# Mutations in a nanobody designed against a PadR family regulator

The target is a bacterial PadR family transcriptional regulator.

Target sequence: MRQKLPMRFRILHFFTEVEEASVYEVLKGLKKEYGSEKFFKKDLMIEDLLSMKENGLIDSKRLELVNDELNVYYSINEDGKNLLKKYLPKAWKS

Starting nanobody, numbered sequentially along the chain: QVQLVESGGGMVQPGGSLRLSCAASGFTFSNYFMSWVRRAPGKGPEWVSTILDNGNTASYADSVKGRFTISRDNAKNTLYLQMNSLKPEDTALYYCARWAQRSSRRYFDHWGQGTQVTVSS

Predicted complex (target, then binder):
Amino acid sequence: MRQKLPMRFRILHFFTEVEEASVYEVLKGLKKEYGSEKFFKKDLMIEDLLSMKENGLIDSKRLELVNDELNVYYSINEDGKNLLKKYLPKAWKS
Amino acid sequence: QVQLVESGGGMVQPGGSLRLSCAASGFTFSNYFMSWVRRAPGKGPEWVSTILDNGNTASYADSVKGRFTISRDNAKNTLYLQMNSLKPEDTALYYCARWAQRSSRRYFDHWGQGTQVTVSS
């Protein structure tokens, strides 16, 4: 039985499962795990992704503008992967 | 406080070149997407180019593709626009613009005062 990660740490881990993702792919991918949580919202997720980028854990890959909506795609970098290797619980390592 | 100061404008003949600079201060420059926007006399603002925060990806308006190159030096907090093969229709006030990246919409939250580019024979 795998313990539930803190949501921000699971977001970073999610980027190891995909080549790139926007806020929409993250929301869709984590909805089953976190969809009932108070802070599982698009605007707060945008802030979390920006914070991870600003801290050097994920990189901006491309920018998409659809109907005046800004959609940034990110990918995990080596520093982000190294942080996961250091702090992931054993149950999450495979 | 956020400051963006454009420079490098001037008068040039058709076919000439100019390099614009934008000095940024008061914020962590390397965290922001940056754009050049221009305003020709009597016209509304026209997007010219955008560069991502890491400098690795850039996009351009069709009217300037192949002639203009956006770049940035994050160590010097400076944004650049190399303009080659200039045409009279490139005559405009050129602004350095910072993206409001905390919004889910395209929005510039700060501009400089602009630098004038005039292309005339």

All the structures and binding outcomes here are computed predictions, not measurements.

Step 1. We begin with D53R, in the nanobody's CDR2. The aspartate lies against target K53, forms a salt bridge with it and hydrogen-bonds to target S60. With D53R, predicted binding goes down sharply from the starting design. The variant cannot be placed reliably on the target, but a likely reason is charge: arginine turns an attraction to the lysine into a repulsion.

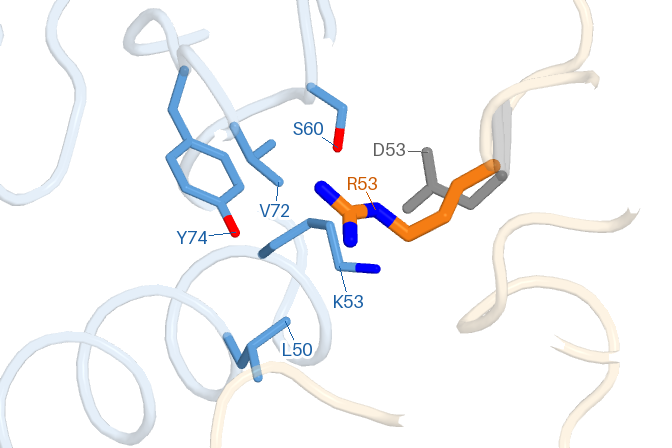
D53R is laid onto the earlier design's pose, with the old side chain gray, the new one orange and target L50, K53, S60, V72 and Y74 blue. Dashes in these pictures mark polar contacts in a single prediction; only those that persist from model to model count as bonds in the text.

Step 2. Next comes S104L in CDR3, where the serine makes a backbone-to-backbone hydrogen bond with target L70. S104L is predicted to strengthen binding, and we carry it forward. The leucine rests against target D43, the backbone bond is no longer seen, and binder T57 gains a hydrogen bond to the backbone of target K61. The larger side chain probably covers surface that serine cannot reach.

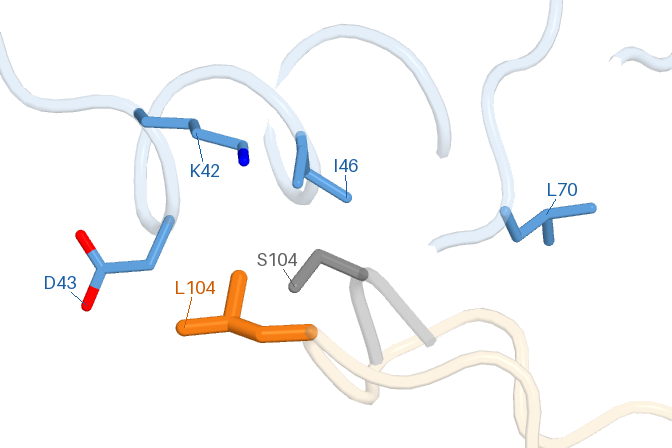
S104L is shown with target K42, D43, I46 and L70.

Step 3. In CDR1 we have N31K. The asparagine touches target E54, and its backbone hydrogen-bonds to target K53. The modelled complex binds less tightly than the best design so far. Its geometry is uncertain, so we can only infer that a long lysine fits this helix less well than asparagine, even with a glutamate nearby.

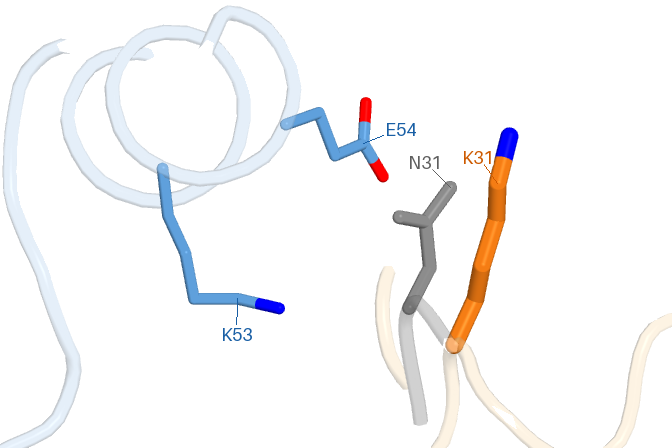
N31K is shown with target K53 and E54.

Step 4. N54Y replaces a CDR2 asparagine that hydrogen-bonds to the backbone of target S60. The prediction classes this mutant as strongly affinity-reducing. No dependable arrangement of the complex emerges. A compact amide can approach a strand's backbone closely, and a tyrosine ring is probably too bulky to do the same here.

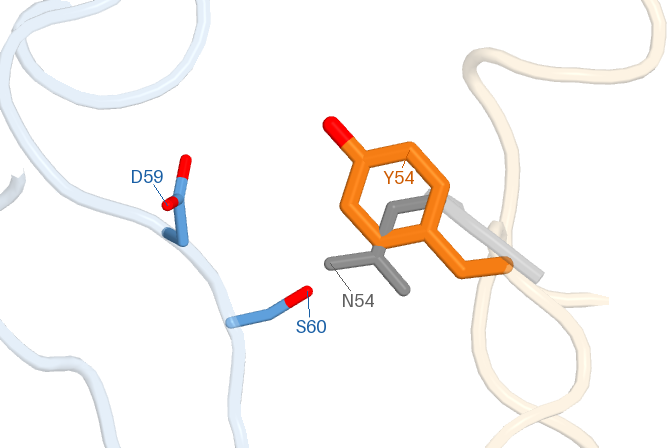
N54Y is shown with target D59 and S60.

Step 5. D53Y returns us to the CDR2 aspartate that pairs with target K53 and hydrogen-bonds to target S60. Here computed binding goes down steeply. We cannot say where the tyrosine settles. Since it is uncharged, repulsion seems unnecessary for a large loss; giving up the short, acidic side chain may be enough.

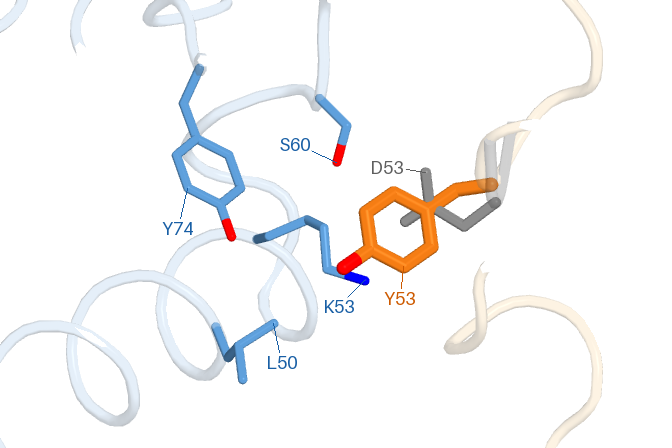
D53Y is laid onto the earlier design's pose, beside target L50, K53, S60 and Y74.

Step 6. L104I swaps the CDR3 leucine that touches target D43 for its isomer. L104I greatly weakens predicted binding, and the nanobody's position becomes uncertain. The two residues match in size and are similarly hydrophobic, which points to shape: isoleucine branches right beside the backbone and may force the loop into a different conformation.

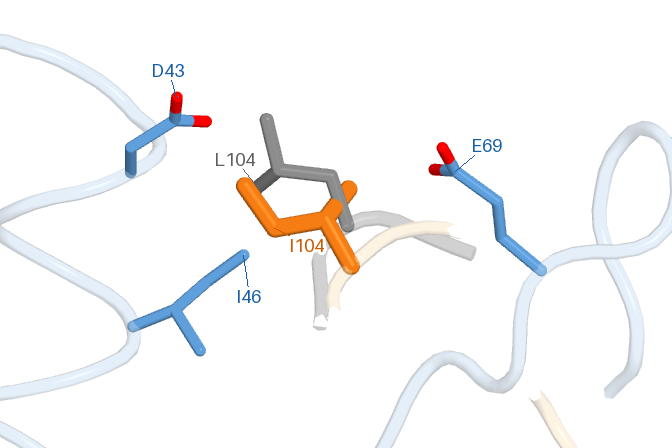
L104I is shown with target D43, I46 and E69.

Step 7. N31A trims to a methyl group the CDR1 side chain that lies against target E54, at the position whose backbone bonds to target K53. This complex is expected to bind far less tightly than the best design so far. Its contacts cannot be assigned. Alanine could in principle keep the backbone bond, so the asparagine side chain seems to contribute something of its own.

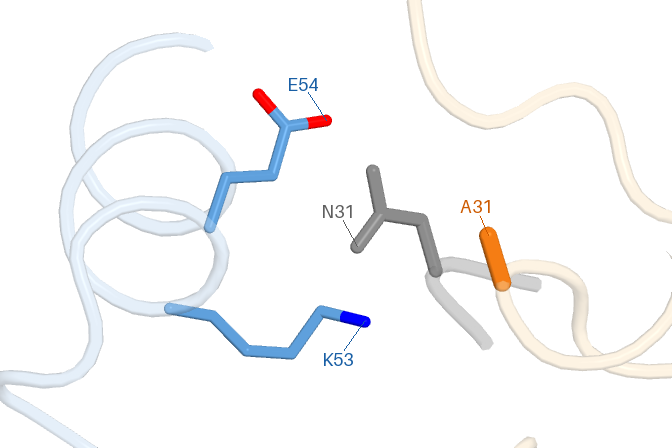
N31A is shown with target K53 and E54.

Step 8. R105Y changes a CDR3 arginine that only grazes target D68. The mutant's predicted class is affinity-reducing, by a wide margin. There is no trustworthy model of the complex, and so faint a contact does not explain the loss. The arginine may help through longer-range attraction to this acidic stretch of the target.

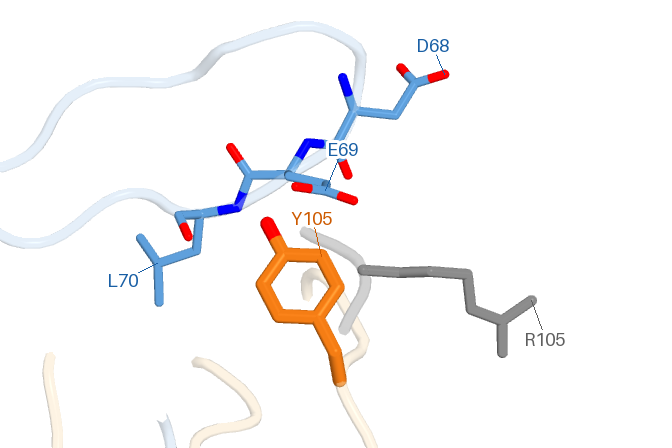
R105Y is laid onto the earlier design's pose, beside target D68, E69 and L70.

Step 9. Now consider L52W in CDR2. The leucine lies along a target strand, against S60, K61, R62 and L63. With tryptophan here, predicted binding goes down a long way. The new contacts are unresolved, but the leucine already appears closely fitted, and a large indole would plausibly push the loop off the strand.

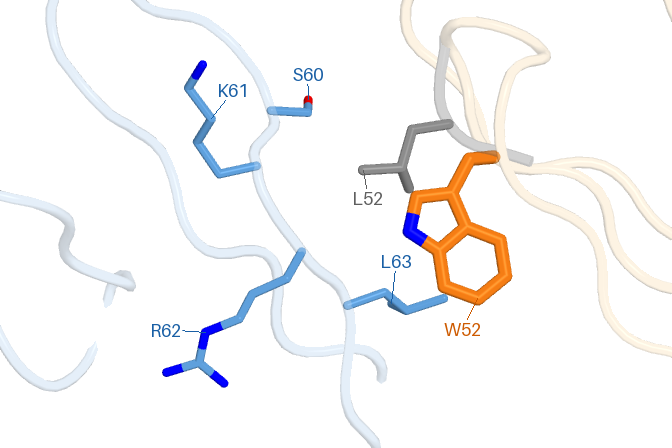
L52W is shown with target S60, K61, R62 and L63.

Step 10. L52F puts a smaller aromatic ring in place of that same leucine, against target S60 through L63. L52F severely weakens modelled binding, and no clear placement is found. Taken with the tryptophan result, this suggests that the site suits leucine's compact, aliphatic shape better than a rigid, flat ring.

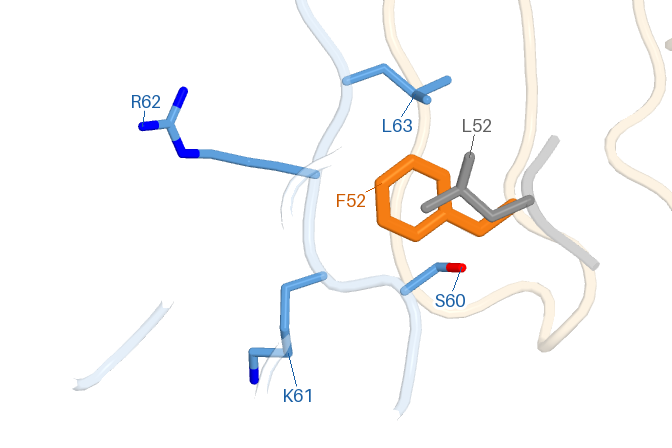
L52F is shown with target S60, K61, R62 and L63.

Step 11. Q101L makes a CDR3 position hydrophobic where glutamine touches target L50. The complex is predicted to bind much less tightly than the best design so far. Its structure is too uncertain to supply a reason. Leucine against leucine is ordinarily favorable, so perhaps its forked tip fits poorly in this arrangement of the loop.

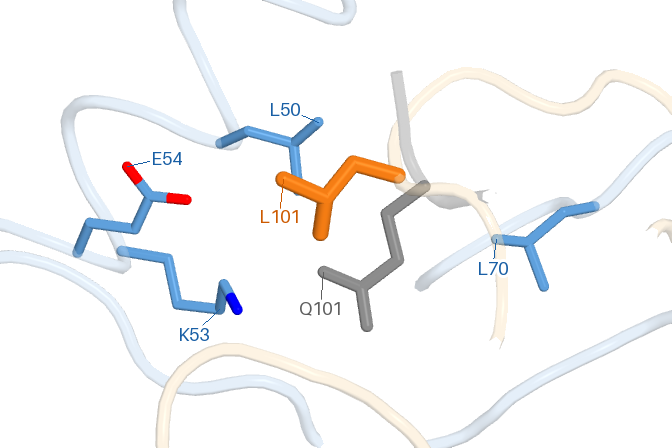
Q101L is laid onto the earlier design's pose, beside target L50, K53, E54 and L70.

Step 12. Q101E keeps the shape of the glutamine that touches target L50 and adds a negative charge. By prediction, this mutant is strongly affinity-reducing. We have no reliable contacts to inspect, but the target helix carrying L50 also carries E47 and E54, which may repel another carboxylate.

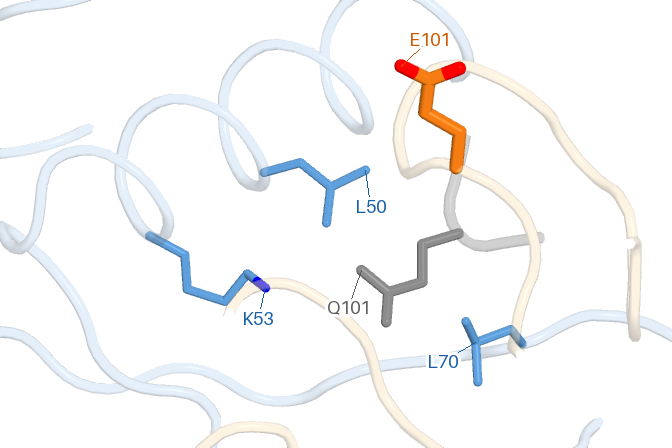
Q101E is laid onto the earlier design's pose, beside target L50, K53 and L70.

Step 13. N31S places a small polar residue at the CDR1 position that meets target K53 and E54. For N31S, expected binding goes down heavily, and the way the partners meet is left unclear. Lysine, alanine and serine all fall short here, which suggests that asparagine's particular length and amide group matter, either for contact or for loop shape.

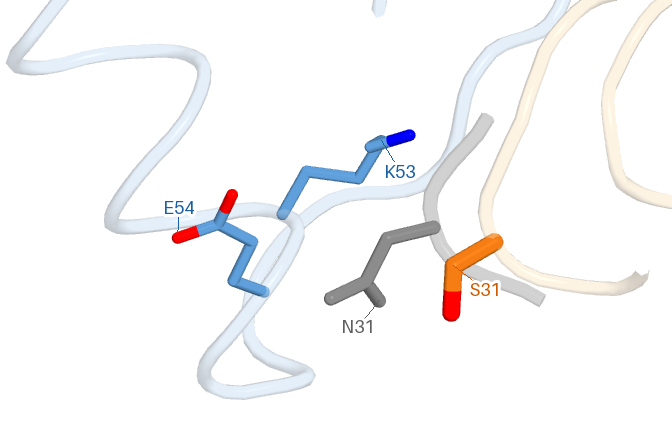
N31S is shown with target K53 and E54.

Step 14. R106N shortens a CDR3 arginine that leans on target L65 and shares a backbone-to-backbone hydrogen bond with target D68. R106N weakens predicted binding. The asparagine makes neither contact and merely brushes target L70. Binder L104 gains contact with target E69, but binder R102 loses its salt bridge to target E54. The long arginine probably helps to seat the whole loop.

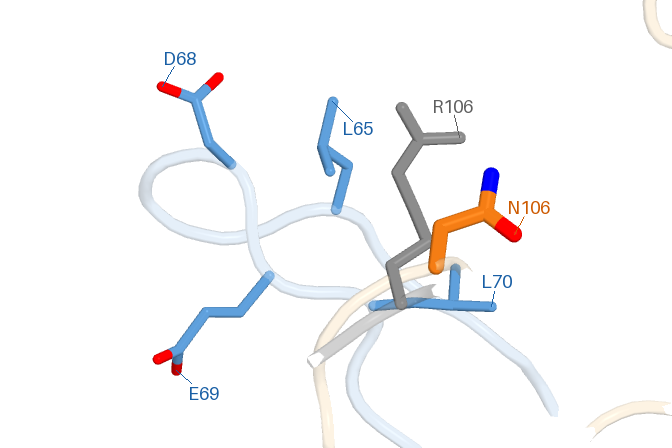
R106N is shown with target L65, D68, E69 and L70.

Step 15. D53H puts an imidazole in place of the CDR2 carboxylate that engages target K53 and S60. The computed complex binds far less tightly than the best design so far, and it has no well-defined geometry. Histidine, tyrosine and arginine are all larger than aspartate and all lack its negative charge, so a lost salt bridge, crowding or both could explain their results.

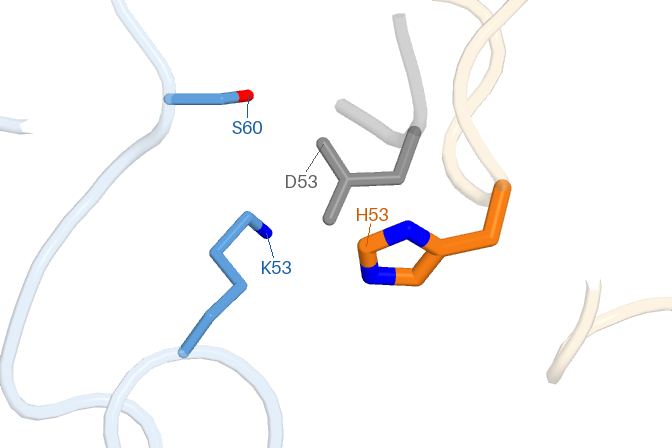
D53H is shown with target K53 and S60.

Step 16. W99P exchanges a large CDR3 tryptophan, in contact with target L63, L65 and L70, for proline. The prediction classes this mutant as affinity-enhancing, and it joins S104L in the best design so far. The proline has no persistent contact with the target, and the nanobody shifts. Binder F33 now meets target L50 and K53, and binder W47, in the framework, reaches target L70. Binder N31 leaves target E54, F33 leaves target L70, and binder T57 loses its bond to the backbone of target K61. The benefit seems indirect: less bulk or a stiffer loop may let other residues settle better.

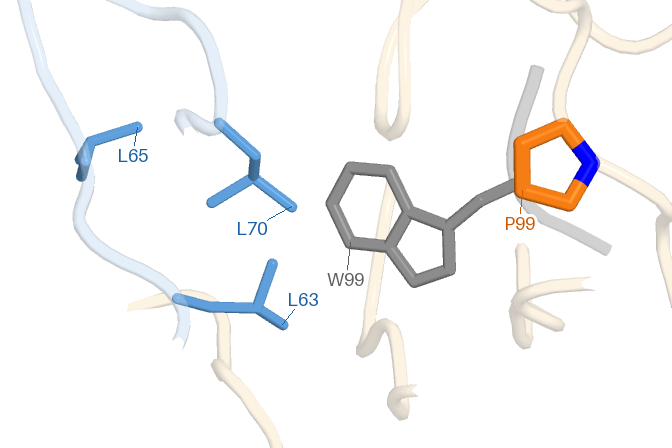
W99P is shown with target L63, L65 and L70.

Step 17. Q101V brings a short, branched side chain to the CDR3 position where glutamine touches target L50. With Q101V, predicted binding stays about where it is, so we keep the glutamine. Valine touches target L50 and also E47, apparently an even trade. It fares better than leucine or glutamate, but those variants still have W99, so we cannot separate the side chain's effect from that of its surroundings.

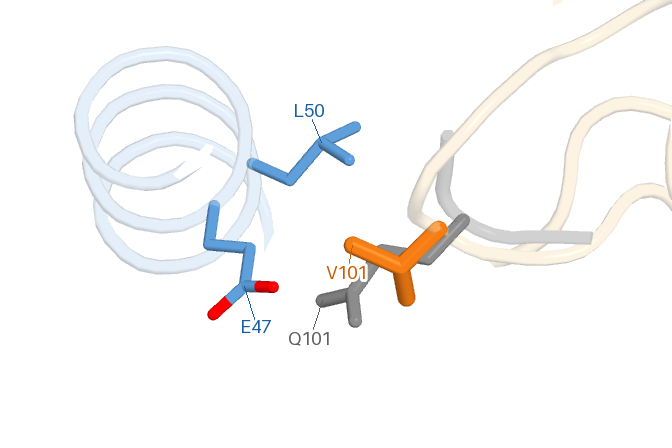
Q101V is shown with target E47 and L50.

Step 18. T57S removes a methyl group from a CDR2 threonine that sits against target R62. T57S strengthens modelled binding and is carried forward. Serine keeps that contact and adds a hydrogen bond to the backbone of target L63. Binder W47, T50 and L104 gain contacts with target L65, L63 and Y24, respectively. In exchange, binder F33 leaves target L50, L104 stops resting against target L70, and binder R105 loses a hydrogen bond to the backbone of target D68. Dropping the methyl probably lets CDR2 lie more snugly along the strand.

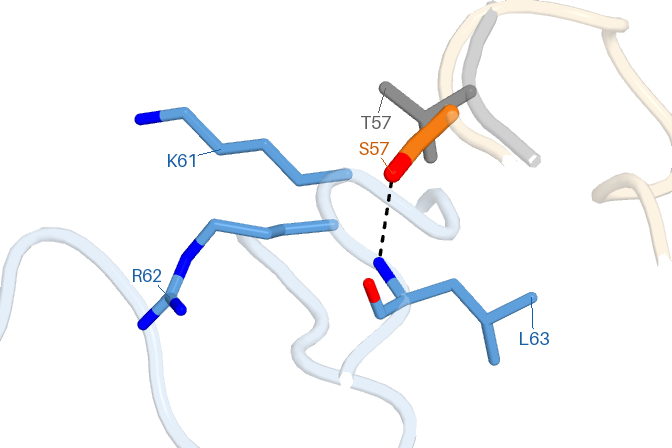
T57S is shown with target K61, R62 and L63.

Step 19. F33I replaces a CDR1 aromatic ring that lies on target S60 and V72. This mutant is computed to be strongly affinity-reducing. Isoleucine makes only glancing contact with target L63, L70 and V72. Binder P99 now reaches target L70, but binder W47 loses it, binder N54 loses a hydrogen bond to target S60, and binder S57 comes off target R62. The ring likely fills a space that keeps its neighbors in position.

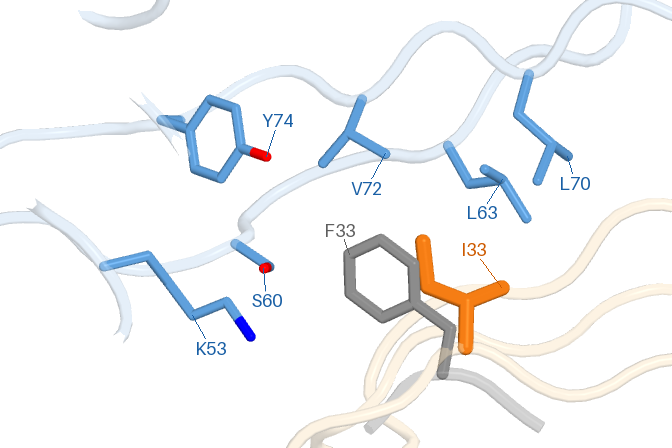
F33I is shown with target K53, S60, L63, L70, V72 and Y74.

The best design overall carries T57S, W99P and S104L. It is predicted to bind far better than the start, and its interface is modelled with confidence.

Final sequence: QVQLVESGGGMVQPGGSLRLSCAASGFTFSNYFMSWVRRAPGKGPEWVSTILDNGNSASYADSVKGRFTISRDNAKNTLYLQMNSLKPEDTALYYCARPAQRSLRRYFDHWGQGTQVTVSS

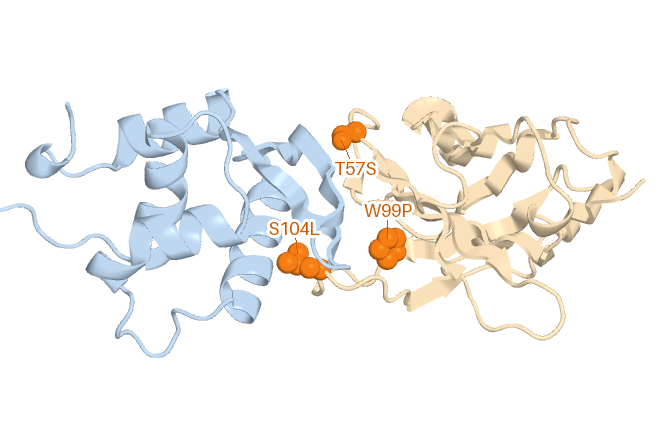
The whole final complex is shown with the target pale blue, the binder pale orange and the side chains from T57S, W99P and S104L as orange spheres.

So what does this target want from a binder? Along its strand from S60 to L63, the predictions favor a compact CDR2: leucine at 52 for close fit, with asparagine at 54 and serine at 57 to hydrogen-bond to the target backbone. They favor aspartate at binder 53, pairing with target K53 and S60. In CDR1 they prefer asparagine at 31 and a phenylalanine ring at 33, over target S60 and V72. Binder W47 and T50 cover the patch formed by target L63, L65 and L70, though neither is varied here.

In CDR3, the predictions favor proline over tryptophan at 99, and leucine at 104, which ends up against target Y24, I46 and E69 with its backbone bonded to that of L70. They prefer arginine at 105 and 106, the latter forming a salt bridge with target D68. Binder 101, beside target L50, accepts glutamine or valine with P99 in place.

The predictions argue against aromatic residues at binder 52 to 54, losing the acid at 53, lysine or smaller residues at 31, and isoleucine at 33 or 104. They also disfavor tyrosine at 105, asparagine at 106 and, at least alongside W99, leucine or glutamate at 101.